The binder covered a surface of a KTSC domain-containing protein from Salsuginibacillus made up of a short helix, the loop that follows it and parts of the neighboring strands. Exposed hydrophobic and aromatic side chains lay there among acidic and other polar groups.

Target sequence: MNQNYEPMGSSQIQEVKYDKRTRTLYVKMKNGKTYIHYDVPELEHVSLQSNSEQENYYLTHIYDSYRMRTIEP

Starting antibody Fv: VH: EVQLVESGGGLVQPGGSLRLSCAASGFTFSVIIDHWVRQAPGKGLEWVAYINNYDGNAYYADSVKGRFTISADTSKNTAYLQMNSLRAEDTAVYYCARIVLTLGNPGQIHEYWGQGTLVTVSS VL: DIQMTQSPSSLSASVGDRVTITCRASQSISYALAWYQQKPGKAPKLLIYSADTLASGVPSRFSGSRSGTDFTLTISSLQPEDFATYYCQQRWRYSPYTFGQGTKVEIK

In silico complex, binder last:
């Protein structure tokens, strides 16, 4: 059962997508910017999605641990 | 201006306890990781512990696990290292460091260090 | 624990030299690697994070690179203020962080 109880009022993340085939994580921010992280294990994506504090998890476990590129809106 | 100031170091006998403080000033509200790194005289850097100030999770080096406790008081913008059952090999300069991670525009890592506080464990 | 093997332990160089320092991780850490500079009596200073991203305020003569589990810090043209000890640190999943043993860069 999925629950949307996240205290996400301060979160800057709008949407997270993961392409399992390419192992690529897309993190779309509320300001329209997208961060792209390469070679991200599927388990890391699962951990991100299941974490009640997604923004904190992303910043502390993913942001500076995987190669990153950005797409501007 | 962002500053980190360590305090609480000193001379203590083996088996004793000390509590180190790392007071921060000038920080904006953002996700903050506090960690402690020590350096024995003439030696390299050794990571000791960190705490994620957002969720309170803490992690420790095996050499200090069970004896040291890291904590933070976000209302005082201060991190602490409680050191119990001190041993001679814990003698070192203890640095606090803070990683400030922002998702603002753009997300950036900033890292700040104190100047260290000396802990001497000796009979 | 993830071990970081840093080499060389020391080197002598002249102003203007290109200096290369390497670290090897005992397992994959992706890009979770930082480089620090430390001068005697001072706290470490972050130079590079995410293996190849220059920290704010750090001169562009410093650069980092990754090839698998091998990481390199390069100083393209050594300056007098660059004589210091350099450390790599892995930050893989924040548990535990591990430093290399350090590389002392001395004036020739």
């Amino acid at each position: 059962m999925n629950q949307n109880y996240e205290p996400m009022g301060s979160s800057q993340i709008q949407e997270v997508k993961y392409d399992k085939r390419t192992r690529t994580l897309y993190v779309k921010m509320k300001n329209g910017k997208t961060y792209i992280h390469y070679d991200v294990p599927e388990l890391e994506h699962v951990s991100l999605q299941s974490n009640s504090e997604q923004e904190n998890y992303y910043l502390t476990h993913i942001y500076d641990s995987y190669r990153m590129r950005t797409i501007e809106p | 201006e962002v500053q980190l100031v360590e305090s609480g170091g000193g001379l203590v006998q083996p088996g004793g306890s000390l509590r180190l403080s790392c007071a921060a000033s000038g920080f904006t509200f953002s996700v903050i990781i506090d960690h402690w790194v020590r350096q024995a005289p003439g030696k390299g850097l050794e990571w000791v512990a960190y705490i994620n100030n957002y969720d309170g999770n803490a992690y420790y080096a095996d050499s200090v696990k069970g004896r040291f406790t890291i904590s933070a008081d976000t209302s005082k913008n201060t991190a602490y290292l409680q050191m119990n059952s001190l041993r001679a090999e814990d003698t070192a300069v203890y640095y606090c460091a803070r990683i400030v991670l922002t998702l603002g525009n753009p997300g950036q890592i900033h890292e700040y260090w104190g100047q260290g506080t000396l802990v001497t464990v000796s009979s | 624990d993830i071990q970081m093997t840093q080499s060389p332990s020391s080197l002598s160089a002249s102003v203007g030299d290109r200096v290369t320092i390497t670290c090897r991780a005992s397992q994959s850490i992706s890009y979770a690697l930082a480089w620090y500079q430390q001068k005697p009596g001072k706290a470490p200073k972050l130079l590079i994070y995410s293996a190849d991203t220059l920290a704010s305020g750090v001169p562009s003569r410093f650069s980092g690179s990754r090839s698998g589990t091998d990481f390199t810090l390069t100083i393209s043209s050594l300056q007098p203020e660059d004589f210091a000890t350099y450390y790599c640190q892995q930050r893989w999943r924040y548990s535990p962080y591990t430093f290399g043993q350090g590389t002392k860069v001395e004036i020739k």

Every structure and outcome described here was computed, not measured. Numbering runs sequentially along each chain. Binder residues are marked VH or VL, and unmarked residues belong to the target. Each trial was compared with the baseline, the best design up to that point.

Trial 1 combined VH Leu103→Phe with VL Tyr31→Arg. The leucine, in CDR-H3, lay against Met29, Glu55, Tyr58 and Leu59. The tyrosine, in CDR-L1, touched Tyr66 and Arg67 and shared a backbone hydrogen bond with Ser65. The pair was predicted to weaken binding and was dropped. No reliable pose emerged, so the loss could not be traced to either swap.

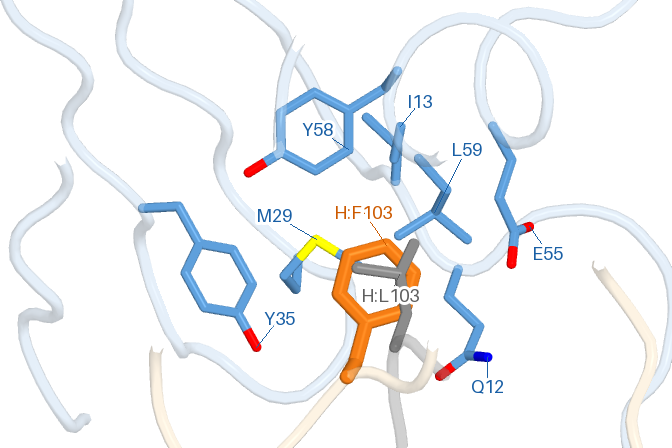
VH Leu103→Phe near Met29, Glu55, Tyr58 and Leu59, with the old side chain gray, the new one orange and target residues blue. Each close-up shows one of several predicted models, with close polar atoms joined by dashes; the text counts only contacts that most of the models share.

Trial 2 made the swap VL Arg91→His in CDR-L3, where the arginine formed a salt bridge with Asp64. This was predicted to strengthen binding greatly, and it became the baseline. The histidine rested against Asp64 and hydrogen-bonded to both its side chain and its backbone. In CDR-H3, the VH Gly104 backbone gained bonds to Asn31 and Glu55, and VH Pro106 met Tyr35, while VH Ile109 left Asp64. A compact polar ring probably fitted beside the aspartate better than a long charged chain, letting the neighboring loop settle.

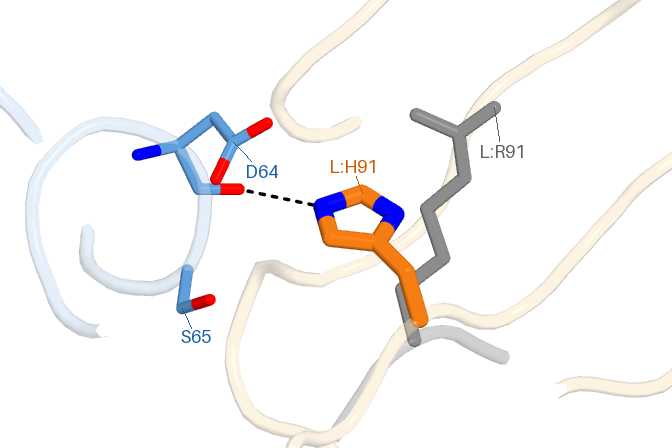
VL Arg91→His beside Asp64 and Ser65.

Trial 3 altered CDR-H2 with VH Tyr54→Phe and VH Asp55→Asn. The tyrosine hydrogen-bonded to Glu53 and leaned on it and Asn56, while the aspartate bonded to Asn56. The variant was inferior by the score. Phenylalanine kept the packing but had no hydroxyl to offer Glu53, and asparagine found no lasting partner. Either lost bond may have mattered, as may the bonds that VH Gly104 also lost.

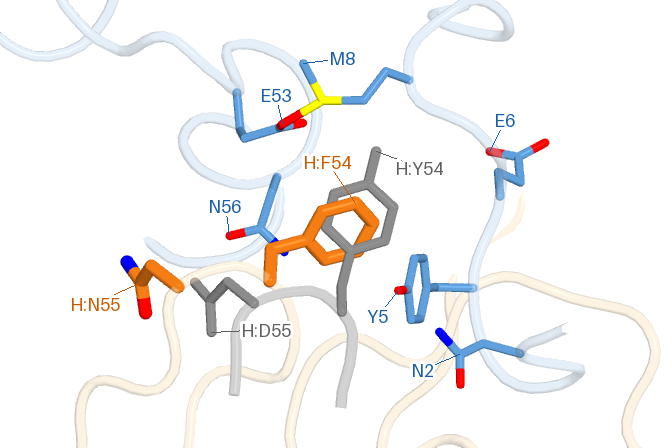
VH Tyr54→Phe and VH Asp55→Asn near Glu53 and Asn56.

Trial 4 paired VH Gly104→Gln with VL Ala32→Gly. The original glycine bonded through its backbone to Asn31 and Glu55, and the alanine touched Ser65. Together the swaps were expected to hurt. Glutamine held no steady contact, and the new glycine only grazed Asp64 and Ser65. Adding a side chain may have disturbed the CDR-H3 turn, or removing a methyl group may have loosened CDR-L1.

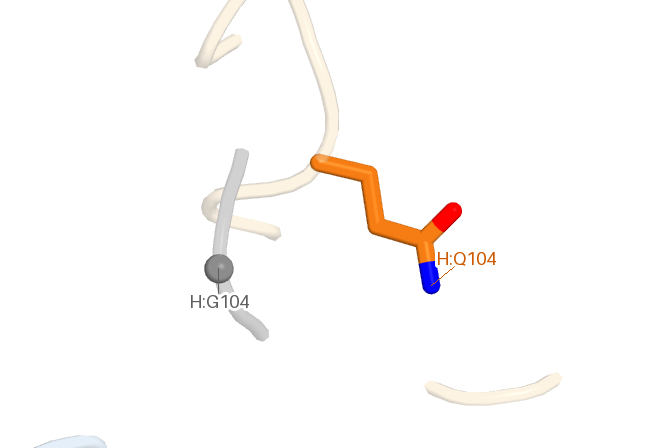
VH Gly104→Gln, with the old binder laid onto the new pose and no target residue close enough to draw.

In trial 5, VH Ile109→Arg accompanied VL Ser30→Asn. The isoleucine sat against Tyr63, while the serine bonded to the Ser65 backbone and touched Tyr66. The combination was predicted to be damaging. Arginine made a salt bridge with Asp64, and asparagine bonded to the Asp39 backbone while staying on Tyr66, but VH Asn52 and VH Asp55 both lost their bonds to Asn56. The new polar contacts apparently did not repay those given up.

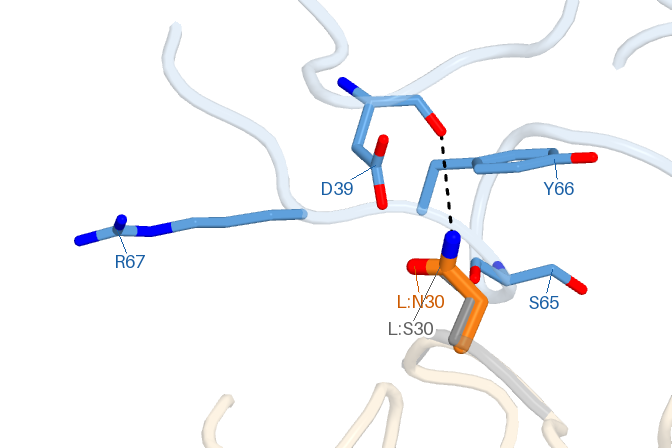
VL Ser30→Asn among Asp39, Ser65, Tyr66 and Arg67.

Trial 6 tested VH Pro106→Arg, replacing a ring that nestled among Met29, Tyr35, Leu59 and Tyr63. Weaker binding was predicted. The pose shifted, and arginine merely brushed Lys33 and Tyr35. A flexible, charged chain was probably a poor substitute for a residue that both covered a hydrophobic patch and stiffened the loop.

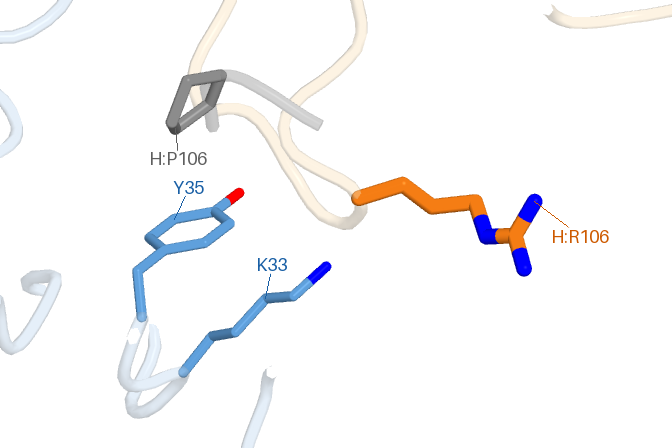
VH Pro106→Arg near Lys33 and Tyr35, with the old binder laid onto the new pose.

Trial 7 introduced VL Tyr31→Trp, where tyrosine lay along Tyr66 and Arg67 and bonded backbone to backbone with Ser65. By the score, it was inferior to the baseline. Tryptophan kept all of these contacts, so they did not explain the result.

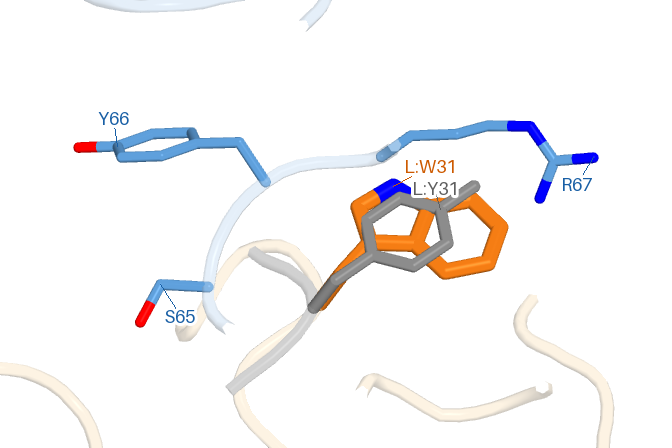
VL Tyr31→Trp beside Ser65, Tyr66 and Arg67.

Trial 8 made the swap VL Ala32→His at the next position, whose methyl group faced Ser65. It was expected to hurt badly. The complex could not be modelled with confidence, but a plausible reason is that the ring needed more room than this spot allowed.

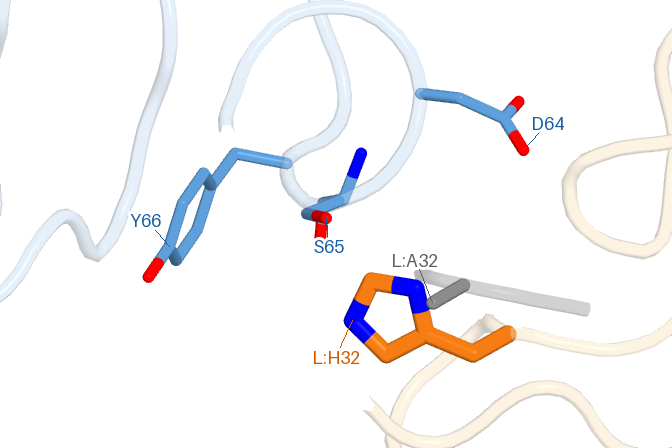
VL Ala32→His near Asp64, Ser65 and Tyr66.

In trial 9, VH Ile109→Trp replaced the isoleucine resting on Tyr63. The prediction was a large weakening of binding. No dependable pose was found, although the bulky indole may have crowded CDR-H3 against the target.

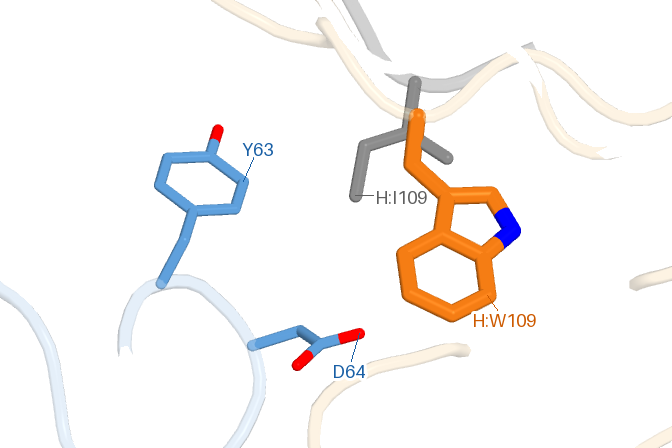
VH Ile109→Trp near Tyr63 and Asp64.

Trial 10 tested VH Asp55→Gln, exchanging the aspartate that hydrogen-bonded to Asn56. This swap was predicted to be damaging. Glutamine still touched Asn56 but bonded to Asn51 instead. The pose moved, and VH Gly104 lost its backbone bonds. The longer side chain seemed to favor a placement that suited CDR-H3 less well.

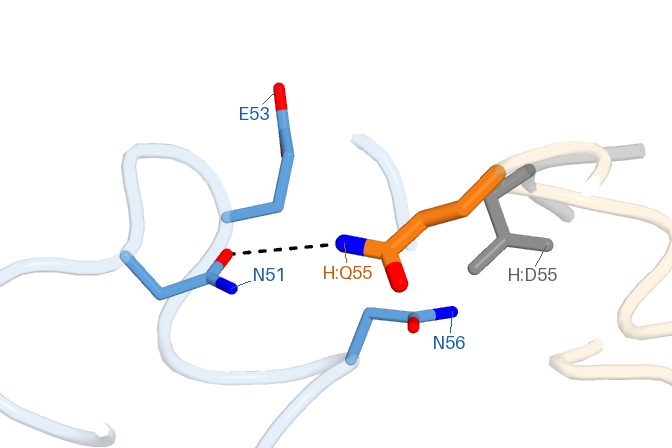
VH Asp55→Gln among Asn51, Glu53 and Asn56.

Trial 11 joined VH Leu101→Tyr and VH Leu103→Ile in CDR-H3. In the baseline, the first leucine touched Leu59 and the second Glu55. The pair was predicted to be advantageous, and both swaps were carried forward. Tyrosine spread across Leu59, Thr60 and Asp64 and hydrogen-bonded to the aspartate, while isoleucine touched Gln12 as well as Glu55. A ring tipped with a hydroxyl plausibly suited a surface running from hydrophobic to acidic, though neither swap was tested alone.

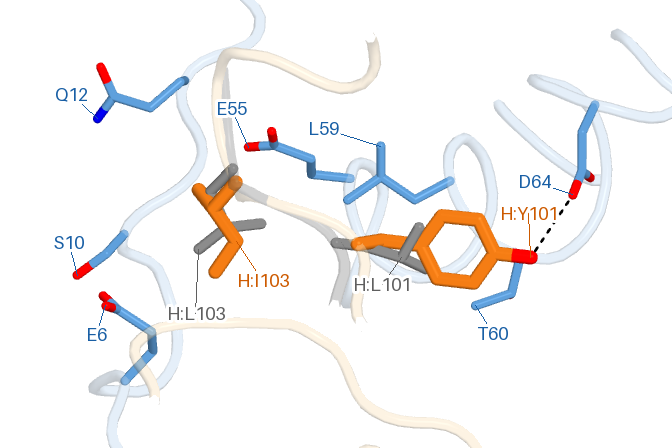
VH Leu101→Tyr and VH Leu103→Ile near Gln12, Glu55, Leu59, Thr60 and Asp64.

Trial 12 applied VL Tyr31→Trp to the new baseline, in which the tyrosine still engaged Ser65, Tyr66 and Arg67. It was again inferior by the score. The contacts were unchanged and offered no explanation.

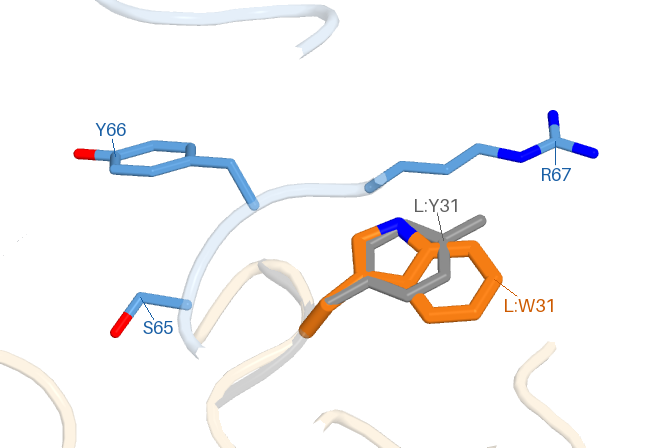
VL Tyr31→Trp with Ser65, Tyr66 and Arg67.

Trial 13 tried VL Tyr31→Gln against the same three target residues. Binding was predicted to weaken. Glutamine preserved the backbone bond and touched all three, but VH Tyr101 lost its hydrogen bond to Asp64. Since a larger ring and a slimmer polar chain both fell short, tyrosine's particular shape may have mattered.

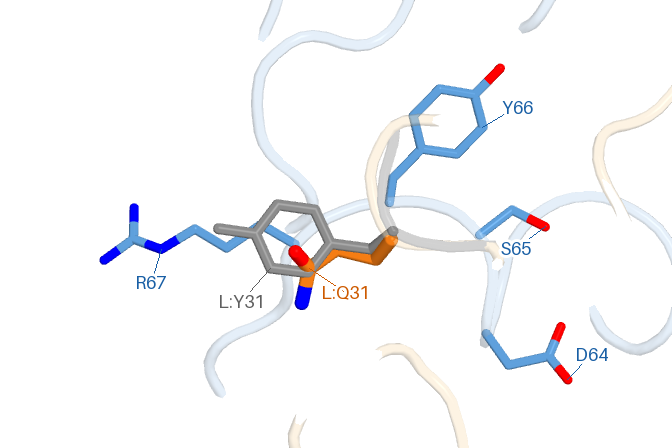
VL Tyr31→Gln alongside Asp64, Ser65, Tyr66 and Arg67.

Trial 14 made the swap VL Arg93→Ser in CDR-L3. The arginine had paired with Glu44 and bonded to Tyr57 in the starting design, but in the baseline it only leaned on His61. The swap was expected to help and entered the baseline. Serine kept the His61 contact and hydrogen-bonded to the Thr60 backbone, while VL Tyr94 gained contacts with Glu44 and His61. Shortening a side chain that no longer formed a salt bridge probably made room for its neighbor.

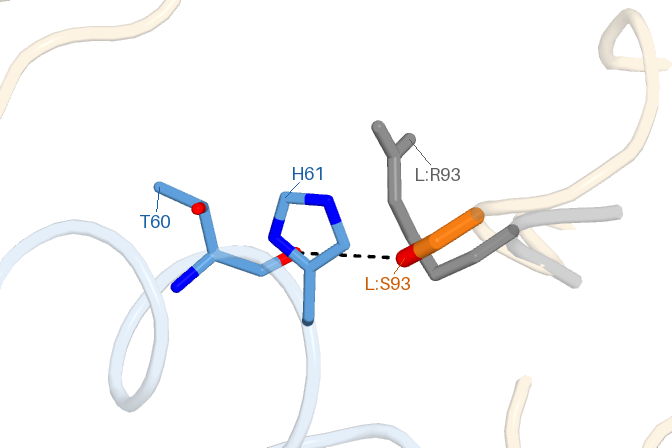
VL Arg93→Ser beside Thr60 and His61.

Trial 15 combined VH Tyr54→Asp with VH Ile103→Arg. The tyrosine bonded to Glu53 and lay against it and Asn56, and the isoleucine touched Gln12 and Glu55. The variant was far inferior by the score and gave no trustworthy pose. Repulsion between the new aspartate and Glu53 was one possible cause, but the arginine's share could not be separated.

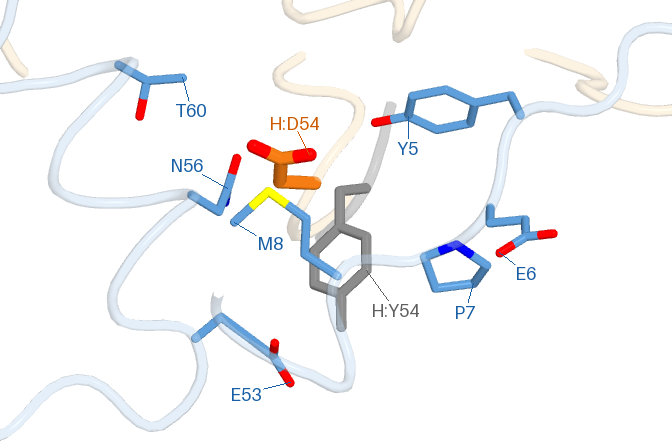
VH Tyr54→Asp near Glu53 and Asn56, with the variant laid onto the earlier design's pose.

Trial 16 tested VH Pro106→Ser, where proline now covered Tyr35, Leu59 and Tyr63. It was predicted to be severely damaging. Serine made no stable contact, the binder shifted, and VH Tyr101 lost both its packing with Tyr63 and its bond to Asp64. As with arginine, removing the rigid nonpolar ring appeared to unseat the loop.

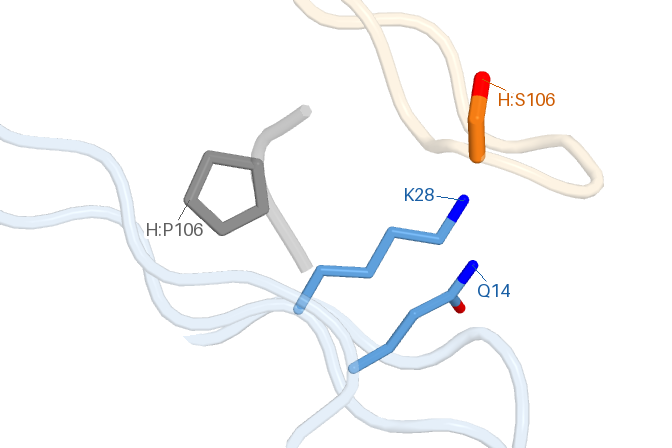
VH Pro106→Ser near Gln14 and Lys28, with the old binder laid onto the new pose.

Trial 17 paired VH Phe29→Leu in CDR-H1 with VH Gly104→Ala. The phenylalanine skimmed Asn4, and the glycine backbone bonded to Asn31 and Glu55. The two swaps were expected to hurt. Neither new residue held a contact, and VH Pro106 came away from Leu59. The turn may have required glycine's backbone freedom, although both of its replacements came with a second swap.

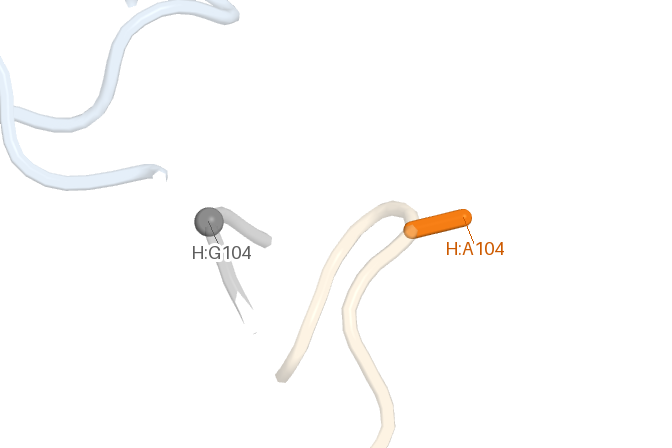
VH Gly104→Ala, with the old binder laid onto the new pose and no target residue close enough to draw.

The best design came from trial 14 and carried VH Leu101→Tyr, VH Leu103→Ile, VL Arg91→His and VL Arg93→Ser. It was far superior to the start by the score, and its interface was predicted with confidence.

Final sequence: VH: EVQLVESGGGLVQPGGSLRLSCAASGFTFSVIIDHWVRQAPGKGLEWVAYINNYDGNAYYADSVKGRFTISADTSKNTAYLQMNSLRAEDTAVYYCARIVYTIGNPGQIHEYWGQGTLVTVSS VL: DIQMTQSPSSLSASVGDRVTITCRASQSISYALAWYQQKPGKAPKLLIYSADTLASGVPSRFSGSRSGTDFTLTISSLQPEDFATYYCQQHWSYSPYTFGQGTKVEIK

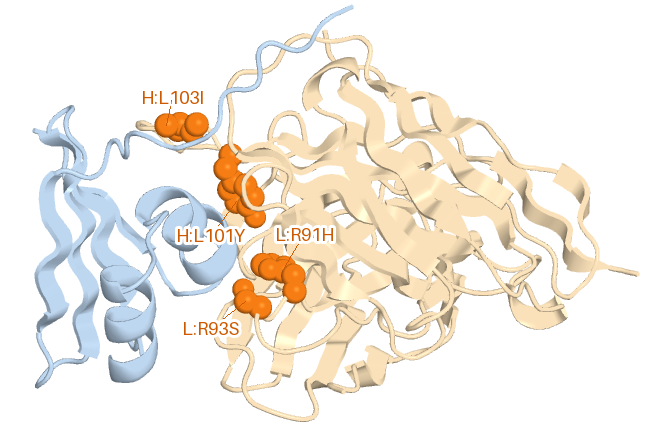
The whole final complex, with the target pale blue, the binder pale orange and the side chains that differ from the start as orange spheres.

The predictions favored a binder that covered the patch around Tyr35, Leu59 and Tyr63 with CDR-H3. That meant proline at VH 106, tyrosine at VH 101 together with isoleucine at VH 103, a moderate aliphatic side chain at VH 109, and probably glycine at VH 104. Asp64 was best served by rings, VL His91 and VH Tyr101, with the histidine only packing against it in the final model. Along the target's loop, the preferred residues were tyrosine at VL 31 and a small alanine at VL 32, while serine at VL 93 reached the Thr60 backbone. VH Tyr54 and VH Asp55 supplied hydrogen bonds to Glu53 and Asn56.

The predictions disfavored large rings at VL 32 or VH 109, polar replacements for VH Pro106, and changes that disturbed the CDR-H2 hydrogen bonds. They also gave no support to adding arginine simply because the surface carried acidic groups, since close fit and well-placed hydrogen bonds appeared to count for more than opposite charge.